The binder covers a patch of an Actinomycetota thioredoxin where a short helix meets neighbouring loops. The surface includes an exposed tryptophan, a cluster of nonpolar side chains and several acidic residues.

Target sequence: MSHSRDVTDASFQADVLDAEKTVIVDFWAPWCGPCKAVSPVLDQIAAENPGIELVKIDVDDNPEIAMKYKITSIPAMKVFQKGEVVKTVIGAKPKPALEQEFADFLK

Starting sequence of the 77-residue helical minibinder: DEAAYIRRLREVALQARILAKFIEKNGGIPVSELMRSAREQLRFYRENKAGFDGLPEHERRTVEEIMAVLRRFLRNN

Predicted structure:
Amino acid sequence: MSHSRDVTDASFQADVLDAEKTVIVDFWAPWCGPCKAVSPVLDQIAAENPGIELVKIDVDDNPEIAMKYKITSIPAMKVFQKGEVVKTVIGAKPKPALEQEFADFLK
Amino acid sequence: DEAAYIRRLREVALQARILAKFIEKNGGIPVSELMRSAREQLRFYRENKAGFDGLPEHERRTVEEIMAVLRRFLRNN
Repeated sequence: MSHSRDVTDASFQADVLDAEKTVIVDFWAPWCGPCKAVSPVLDQIAAENPGIELVKIDVDDNPEIAMKYKITSIPAMKVFQKGEVVKTVIGAKPKPALEQEFADFLK
Repeated sequence: DEAAYIRRLREVALQARILAKFIEKNGGIPVSELMRSAREQLRFYRENKAGFDGLPEHERRTVEEIMAVLRRFLRNN
């Protein structure tokens, strides 16, 4: 079962910026092979760490948020706390590398 | 190196794709920031045309379609 949900240009404020939990936002697109490879790894990390929320946003359908956060490469993962970006990770990475990148937020 | 250059071409293509999608979603309403961005993307494309022409066919066609959207946006505003 997926441990993530889709967000949109319209829902981003409520689902990400106003969230109480730390939110990892996965910027992806259907044509992006590496995005599809990283998705199950992110789902696993979210399942193991219930203190974080994982959401996904398709940059083809949601260009307003993609432009606002200046997405230049995908997959891109941005960690949000209290409405602010506190970490950006670019590119598909193995689970241990992603866990290291997110370590400050997985406690 | 050549791999880094190809990555840069693909990054620029993604930036241009997002811009084109934004323009289309917002009815092509011109603002100076969008027009500046469109001009910058088209300049890069012209300056690197041979590199883009060397990409796989489906990517090349996608980039051509993206640039056509940006050109129409600038022509109409």

Every structure and every effect on binding described here comes from computation, and none has been measured in an experiment. Each round makes one mutation in the parent sequence, meaning the best binder so far, and is judged against it.

Problem: What is the binding verdict on S37L, in the binder's second helix?

Solution: Unfavorable, with weaker binding predicted. S37 has no lasting contact with the target, and leucine only grazes target M67. The larger nonpolar side chain probably buries too little surface to help, though so faint a contact does not explain the loss. The starting design remains the parent sequence.

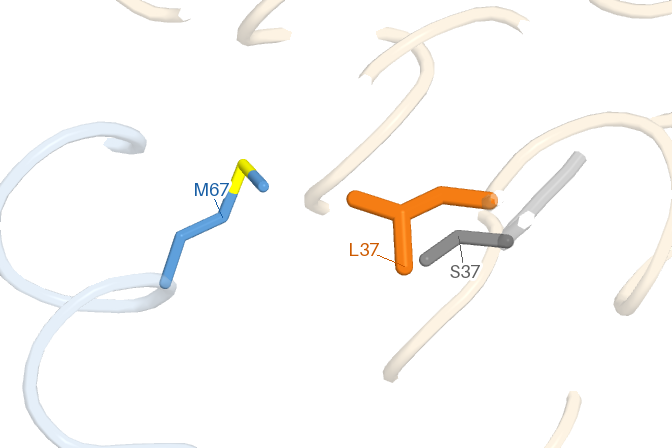
S37L beside target M67, with the old side chain in gray, the new one in orange and the target in blue. Each close-up shows one of several predicted models, with close polar atoms joined by dashes; the description keeps to bonds found in a majority of the models.

Problem: Does I18M, in the binder's first helix, raise, lower or preserve binding?

Solution: It lowers predicted binding sharply. I18 nestles among target P63, A66, M67 and I71, whereas the methionine variant cannot be placed reliably on the target. This nonpolar hollow may suit a compact, branched side chain better than a long, flexible one. I18 stays.

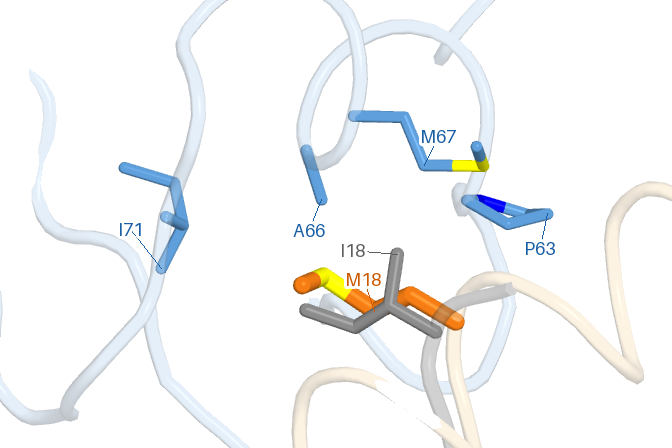
I18M among target P63, A66, M67 and I71.

Problem: Would E11Y, earlier in the same helix, tighten or loosen the grip on the target?

Solution: Loosen it greatly, by prediction. E11 just brushes target loop residues T72 and S73, and with tyrosine no convincing bound arrangement emerges. A rigid aromatic ring may be too bulky beside this loop. The mutation is dropped.

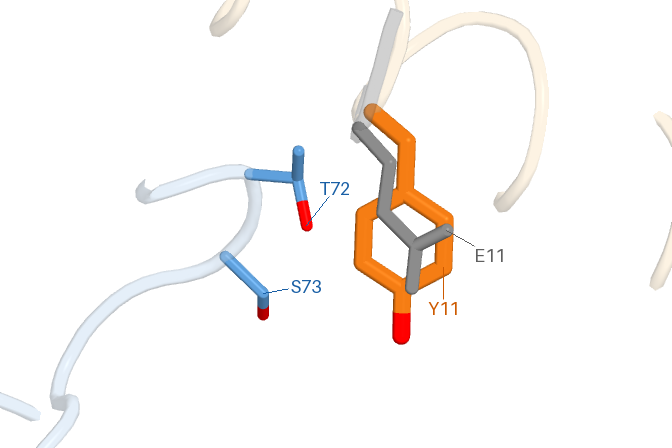
E11Y next to target T72 and S73.

Problem: How would binding shift if the binder took on K25D, at the end of its first helix?

Solution: It is expected to weaken greatly. K25 forms a salt bridge with target D9, donates a hydrogen bond to the backbone of target D61 and rests against target P63. With aspartate, the binder's placement becomes uncertain. A short, negative side chain can supply neither polar interaction and is probably repelled by this acidic region. K25 stays.

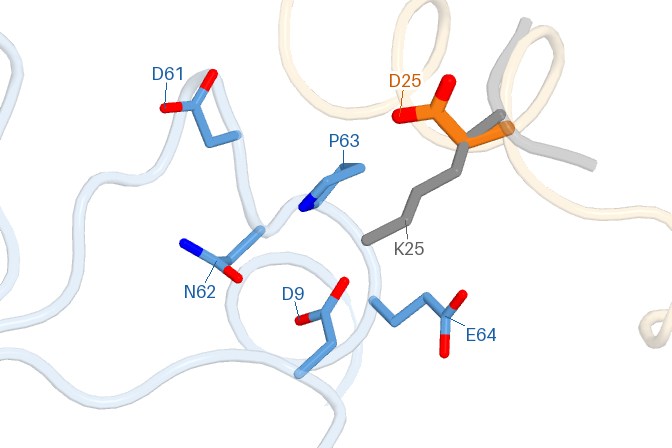
K25D, overlaid on the parent's pose, near target D9, D61 and P63.

Problem: Is binding increased, decreased or unchanged by K21Y, in the first helix?

Solution: Decreased, by a large computed margin. K21 lies against target D60 and P63, while the tyrosine variant has no well-defined position on the target. Lysine plausibly fits because it can bend along the proline while holding a positive charge near acidic residues, and tyrosine does neither. The parent sequence is kept.

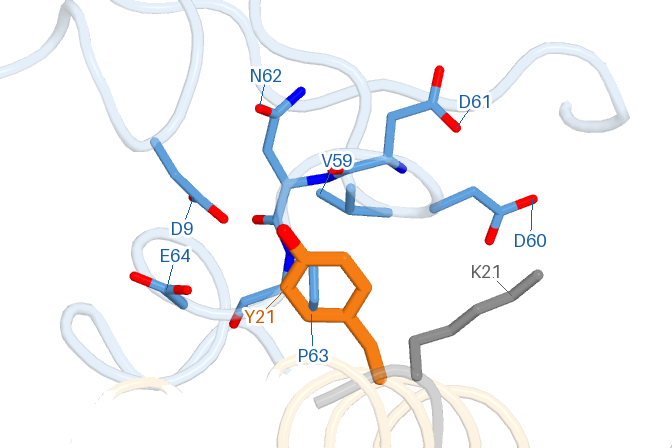
K21Y, overlaid on the parent's pose, with target D60, P63 and their neighbours.

Problem: What is the verdict on F22I, in the first helix?

Solution: Unfavorable, as modelled binding is weaker. F22 spreads over P63, E64 and M67 of the target's helix, and the contacts of isoleucine cannot be assigned with confidence. Isoleucine branches right next to the backbone, which may put bulk in an awkward place between the two helices. The mutation is set aside.

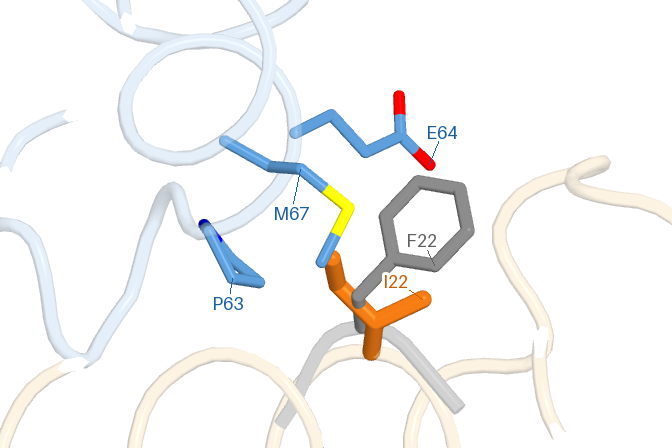
F22I facing target P63, E64 and M67.

Problem: Does R17K, in the first helix, raise, lower or preserve binding?

Solution: It lowers predicted binding. R17 leans on target W31 and forms a salt bridge with target D60. Lysine keeps the charge, yet the variant finds no dependable docking position. Arginine's flat guanidinium group and longer reach may be what let it serve the ring and the carboxylate together. R17 stays.

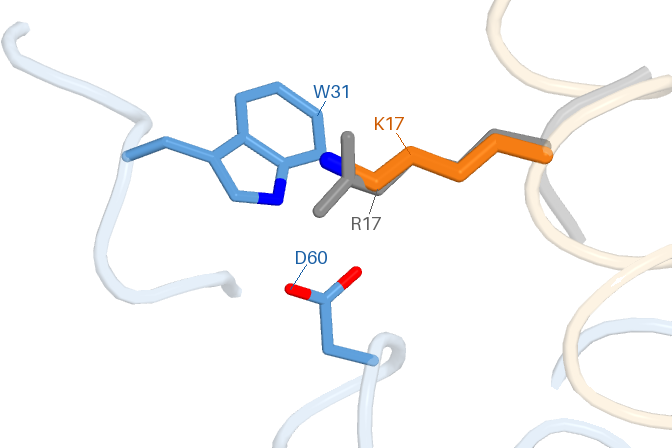
R17K with target W31 and D60.

Problem: Would I18L, in the first helix, tighten or loosen the grip?

Solution: Loosen it, according to the calculation. The contacts of I18 with target P63, A66, M67 and I71 give way to an uncertain placement. Leucine matches isoleucine in size and is similarly nonpolar, but it branches one carbon farther out. Taken with I18M, this suggests that the hollow selects for shape. The parent sequence stands.

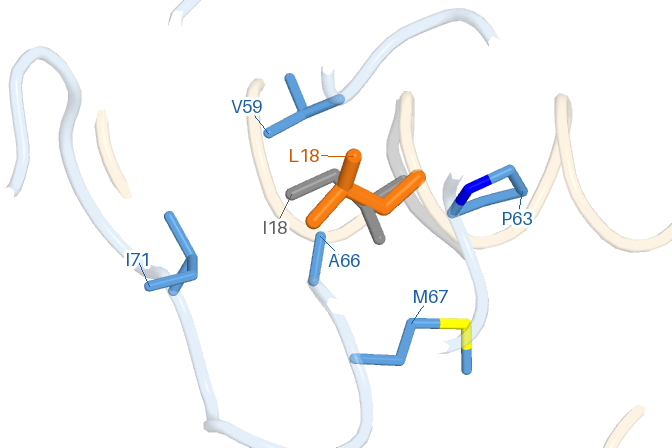
I18L among target V59, P63, A66, M67 and I71.

Problem: How would binding shift with L14I, in the first helix?

Solution: It is predicted to weaken. L14 fits against target W31, T72, S73 and I74. Isoleucine keeps the first two contacts but loses S73 and I74, so leucine's forked tip appears to fill this space between loops more completely. L14 stays.

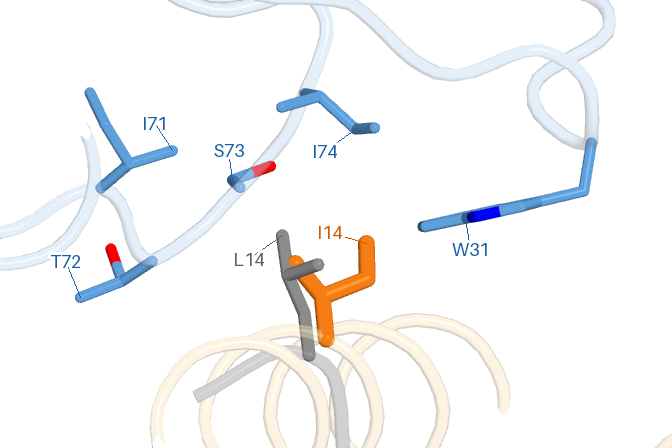
L14I beside target W31, T72, S73 and I74.

Problem: Is binding increased, decreased or unchanged by E11Q, in the first helix?

Solution: Increased, in the prediction. Glutamate skims target T72 and S73, and glutamine skims only T72, so added contact does not explain the gain. Removing a negative charge while keeping the same size may make the residue easier to tuck against the loop, without the bulk that tyrosine brings. E11Q enters the parent sequence.

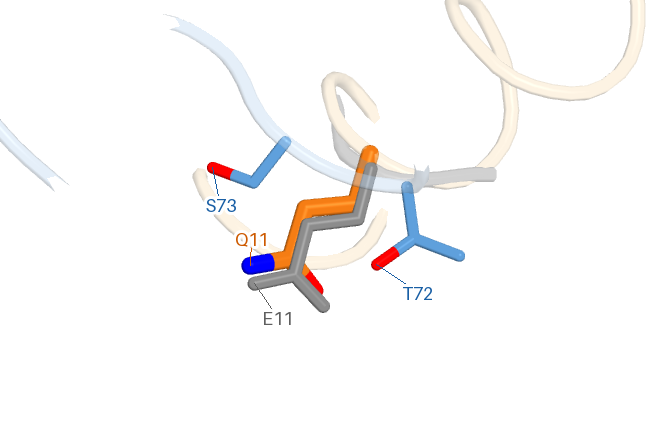
E11Q next to target T72 and S73.

Problem: What is the binding verdict on L14E, in the first helix?

Solution: Strongly unfavorable, with much weaker binding predicted. Leucine's fit against target W31, T72, S73 and I74 is replaced by no trustworthy arrangement. Glutamate would probably have to shed water here with no positive partner to compensate. The parent sequence keeps L14.

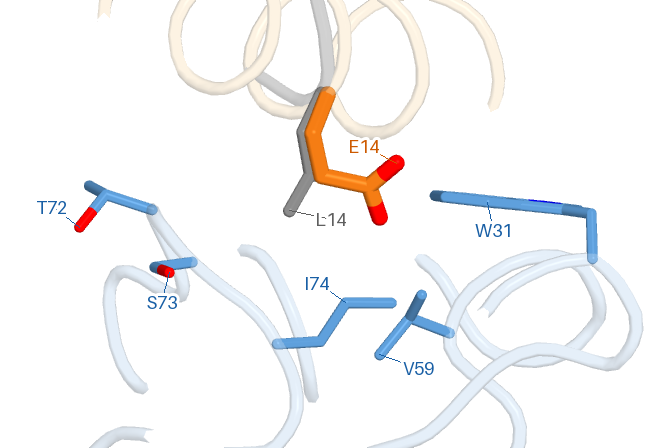
L14E, overlaid on the parent's pose, near target W31, V59, T72, S73 and I74.

Problem: Does K25R, at the end of the first helix, raise, lower or preserve binding?

Solution: It lowers computed binding sharply. Arginine retains lysine's salt bridge to target D9, its hydrogen bond to the D61 backbone and its contact with P63, and it also presses against D9. These contacts do not account for the loss. The site may accommodate lysine's small charged tip more comfortably, which would mean that charge alone is not enough. K25 stays.

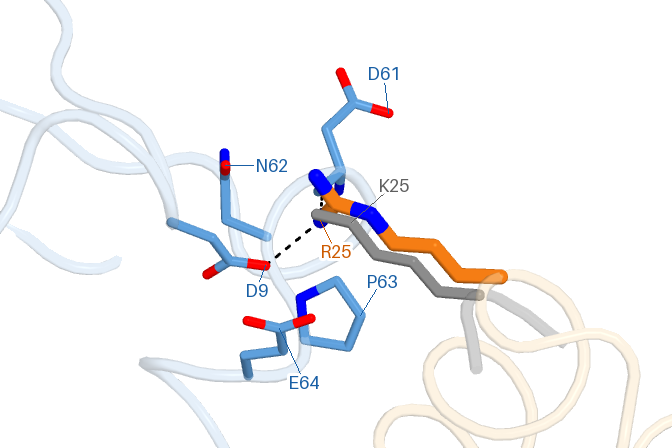
K25R near target D9, D61 and P63.

Problem: Would N26G, in the loop after the first helix, tighten or loosen the grip?

Solution: Tighten it, by prediction. Neither asparagine nor glycine makes steady contact with the target, and binder I18 loses its contact with target I71, so the contacts offer no explanation. Glycine can adopt backbone angles that strain other residues and may ease the turn out of the helix. N26G joins E11Q in the parent sequence.

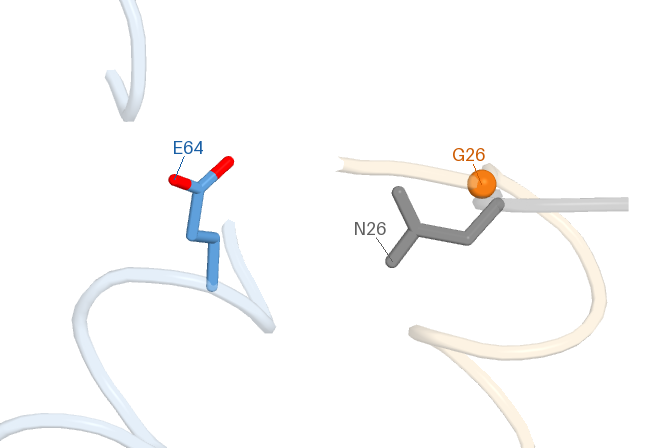
N26G with target E64 nearby.

Problem: How would binding shift if the binder took on F22A, in the first helix?

Solution: It is expected to strengthen greatly. Phenylalanine touches target P63, E64 and M67, while alanine reaches only P63. Elsewhere, however, binder I18 gains target V59 and recovers I71, and binder L19 settles against target M67 as it does in the starting design. The ring may prop the helices apart, with alanine letting them close. Isoleucine, still bulky near the backbone and less favorable in a helix, would not offer the same relief. F22A is carried forward with E11Q/N26G.

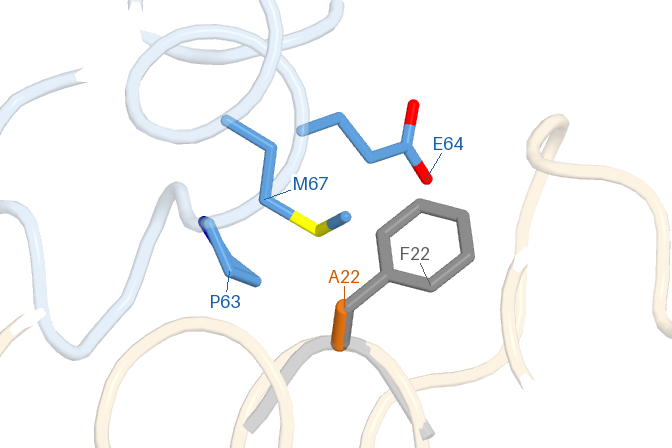
F22A facing target P63, E64 and M67.

Problem: Is binding increased, decreased or unchanged by I18E, in the first helix?

Solution: Decreased, and the predicted loss is large. I18 sits among target V59, P63, A66, M67 and I71. With glutamate the binder docks differently, and residue 18 lies against target P30 and W31 instead. The nonpolar hollow probably cannot accept a buried charge. I18 stays.

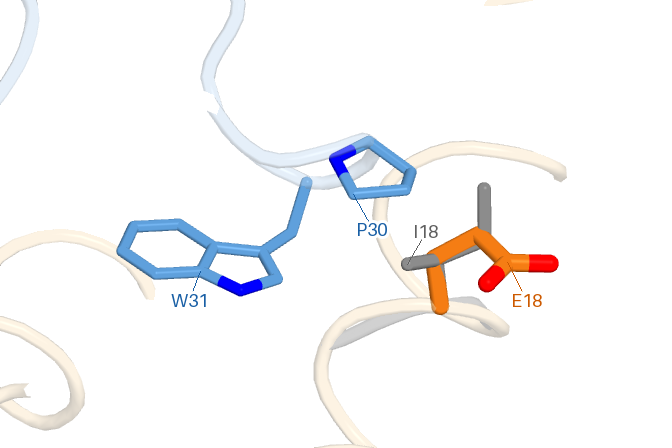
I18E near target P30 and W31, with the parent binder overlaid on the variant's pose.

Problem: What is the binding verdict on E65K, in the binder's third helix?

Solution: Indifferent, with no real change predicted. Neither glutamate nor lysine holds a contact with the target, so the charge reversal is probably too remote to matter. The parent sequence keeps E65.

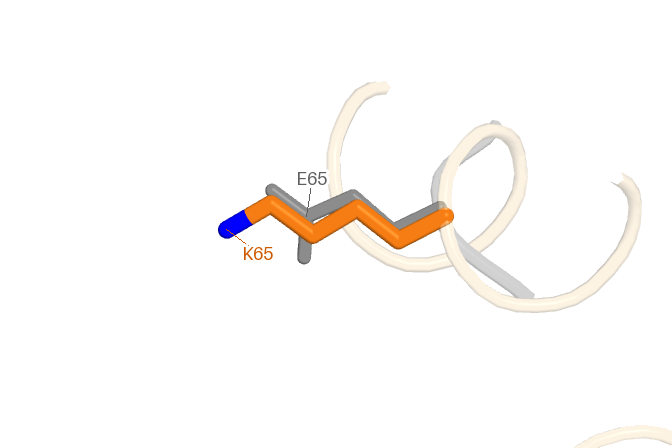
E65K, with no target residue close enough to be drawn.

Problem: Does E65R, at the same position, raise, lower or preserve binding?

Solution: It roughly preserves predicted binding. Arginine, like the glutamate it replaces, stays clear of the target, which again suggests that charge here has little bearing on the interface. The mutation is not carried forward.

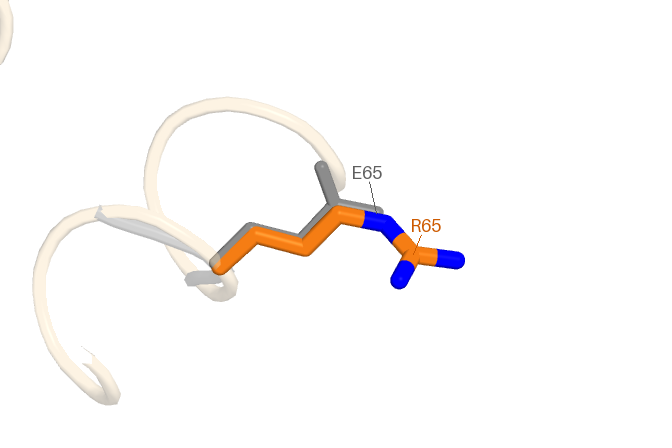
E65R, with no target residue near enough to appear.

The best design overall is E11Q/N26G/F22A. It is predicted to bind far better than the starting design, and its interface is modelled with confidence.

Final sequence: DEAAYIRRLRQVALQARILAKAIEKGGGIPVSELMRSAREQLRFYRENKAGFDGLPEHERRTVEEIMAVLRRFLRNN

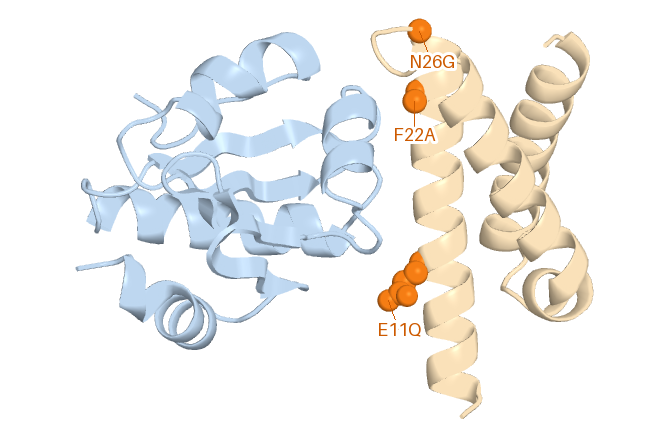
The whole final complex, with the target in pale blue, the binder in pale orange and the E11Q/N26G/F22A changes as orange spheres.

The predictions favor a binder whose first helix carries the interface, with two closely fitted nonpolar anchors. One is leucine at 14, between target W31 and the loop from T72 to I74. The other is isoleucine at 18, in the hollow formed by target V59, P63, A66, M67 and I71. Binder L19 extends this contact onto target M67, and binder Q11 and Q15 rest against target T72.

Along the target's acidic edge, the predictions favor particular positive side chains: arginine at 17 for target W31 and D60, lysine at 21 for target D60 and P63, and lysine at 25 for target D9 and the D61 backbone. They also favor a small alanine at 22 and glycine at 26. In the loop that follows, the backbone of binder G28 hydrogen-bonds to target E64, and binder I29 lies against target E64 and M67. Binder position 65 tolerates either charge.

The changes to avoid, by these predictions, are negative charge at binder positions 14, 18 and 25, tyrosine at 11 or 21, bulky side chains at 22 and leucine at 37. Even the conservative swaps L14I, R17K, I18L, I18M and K25R weaken computed binding, so this surface appears to ask for a specific side-chain shape as well as suitable charge or nonpolar character.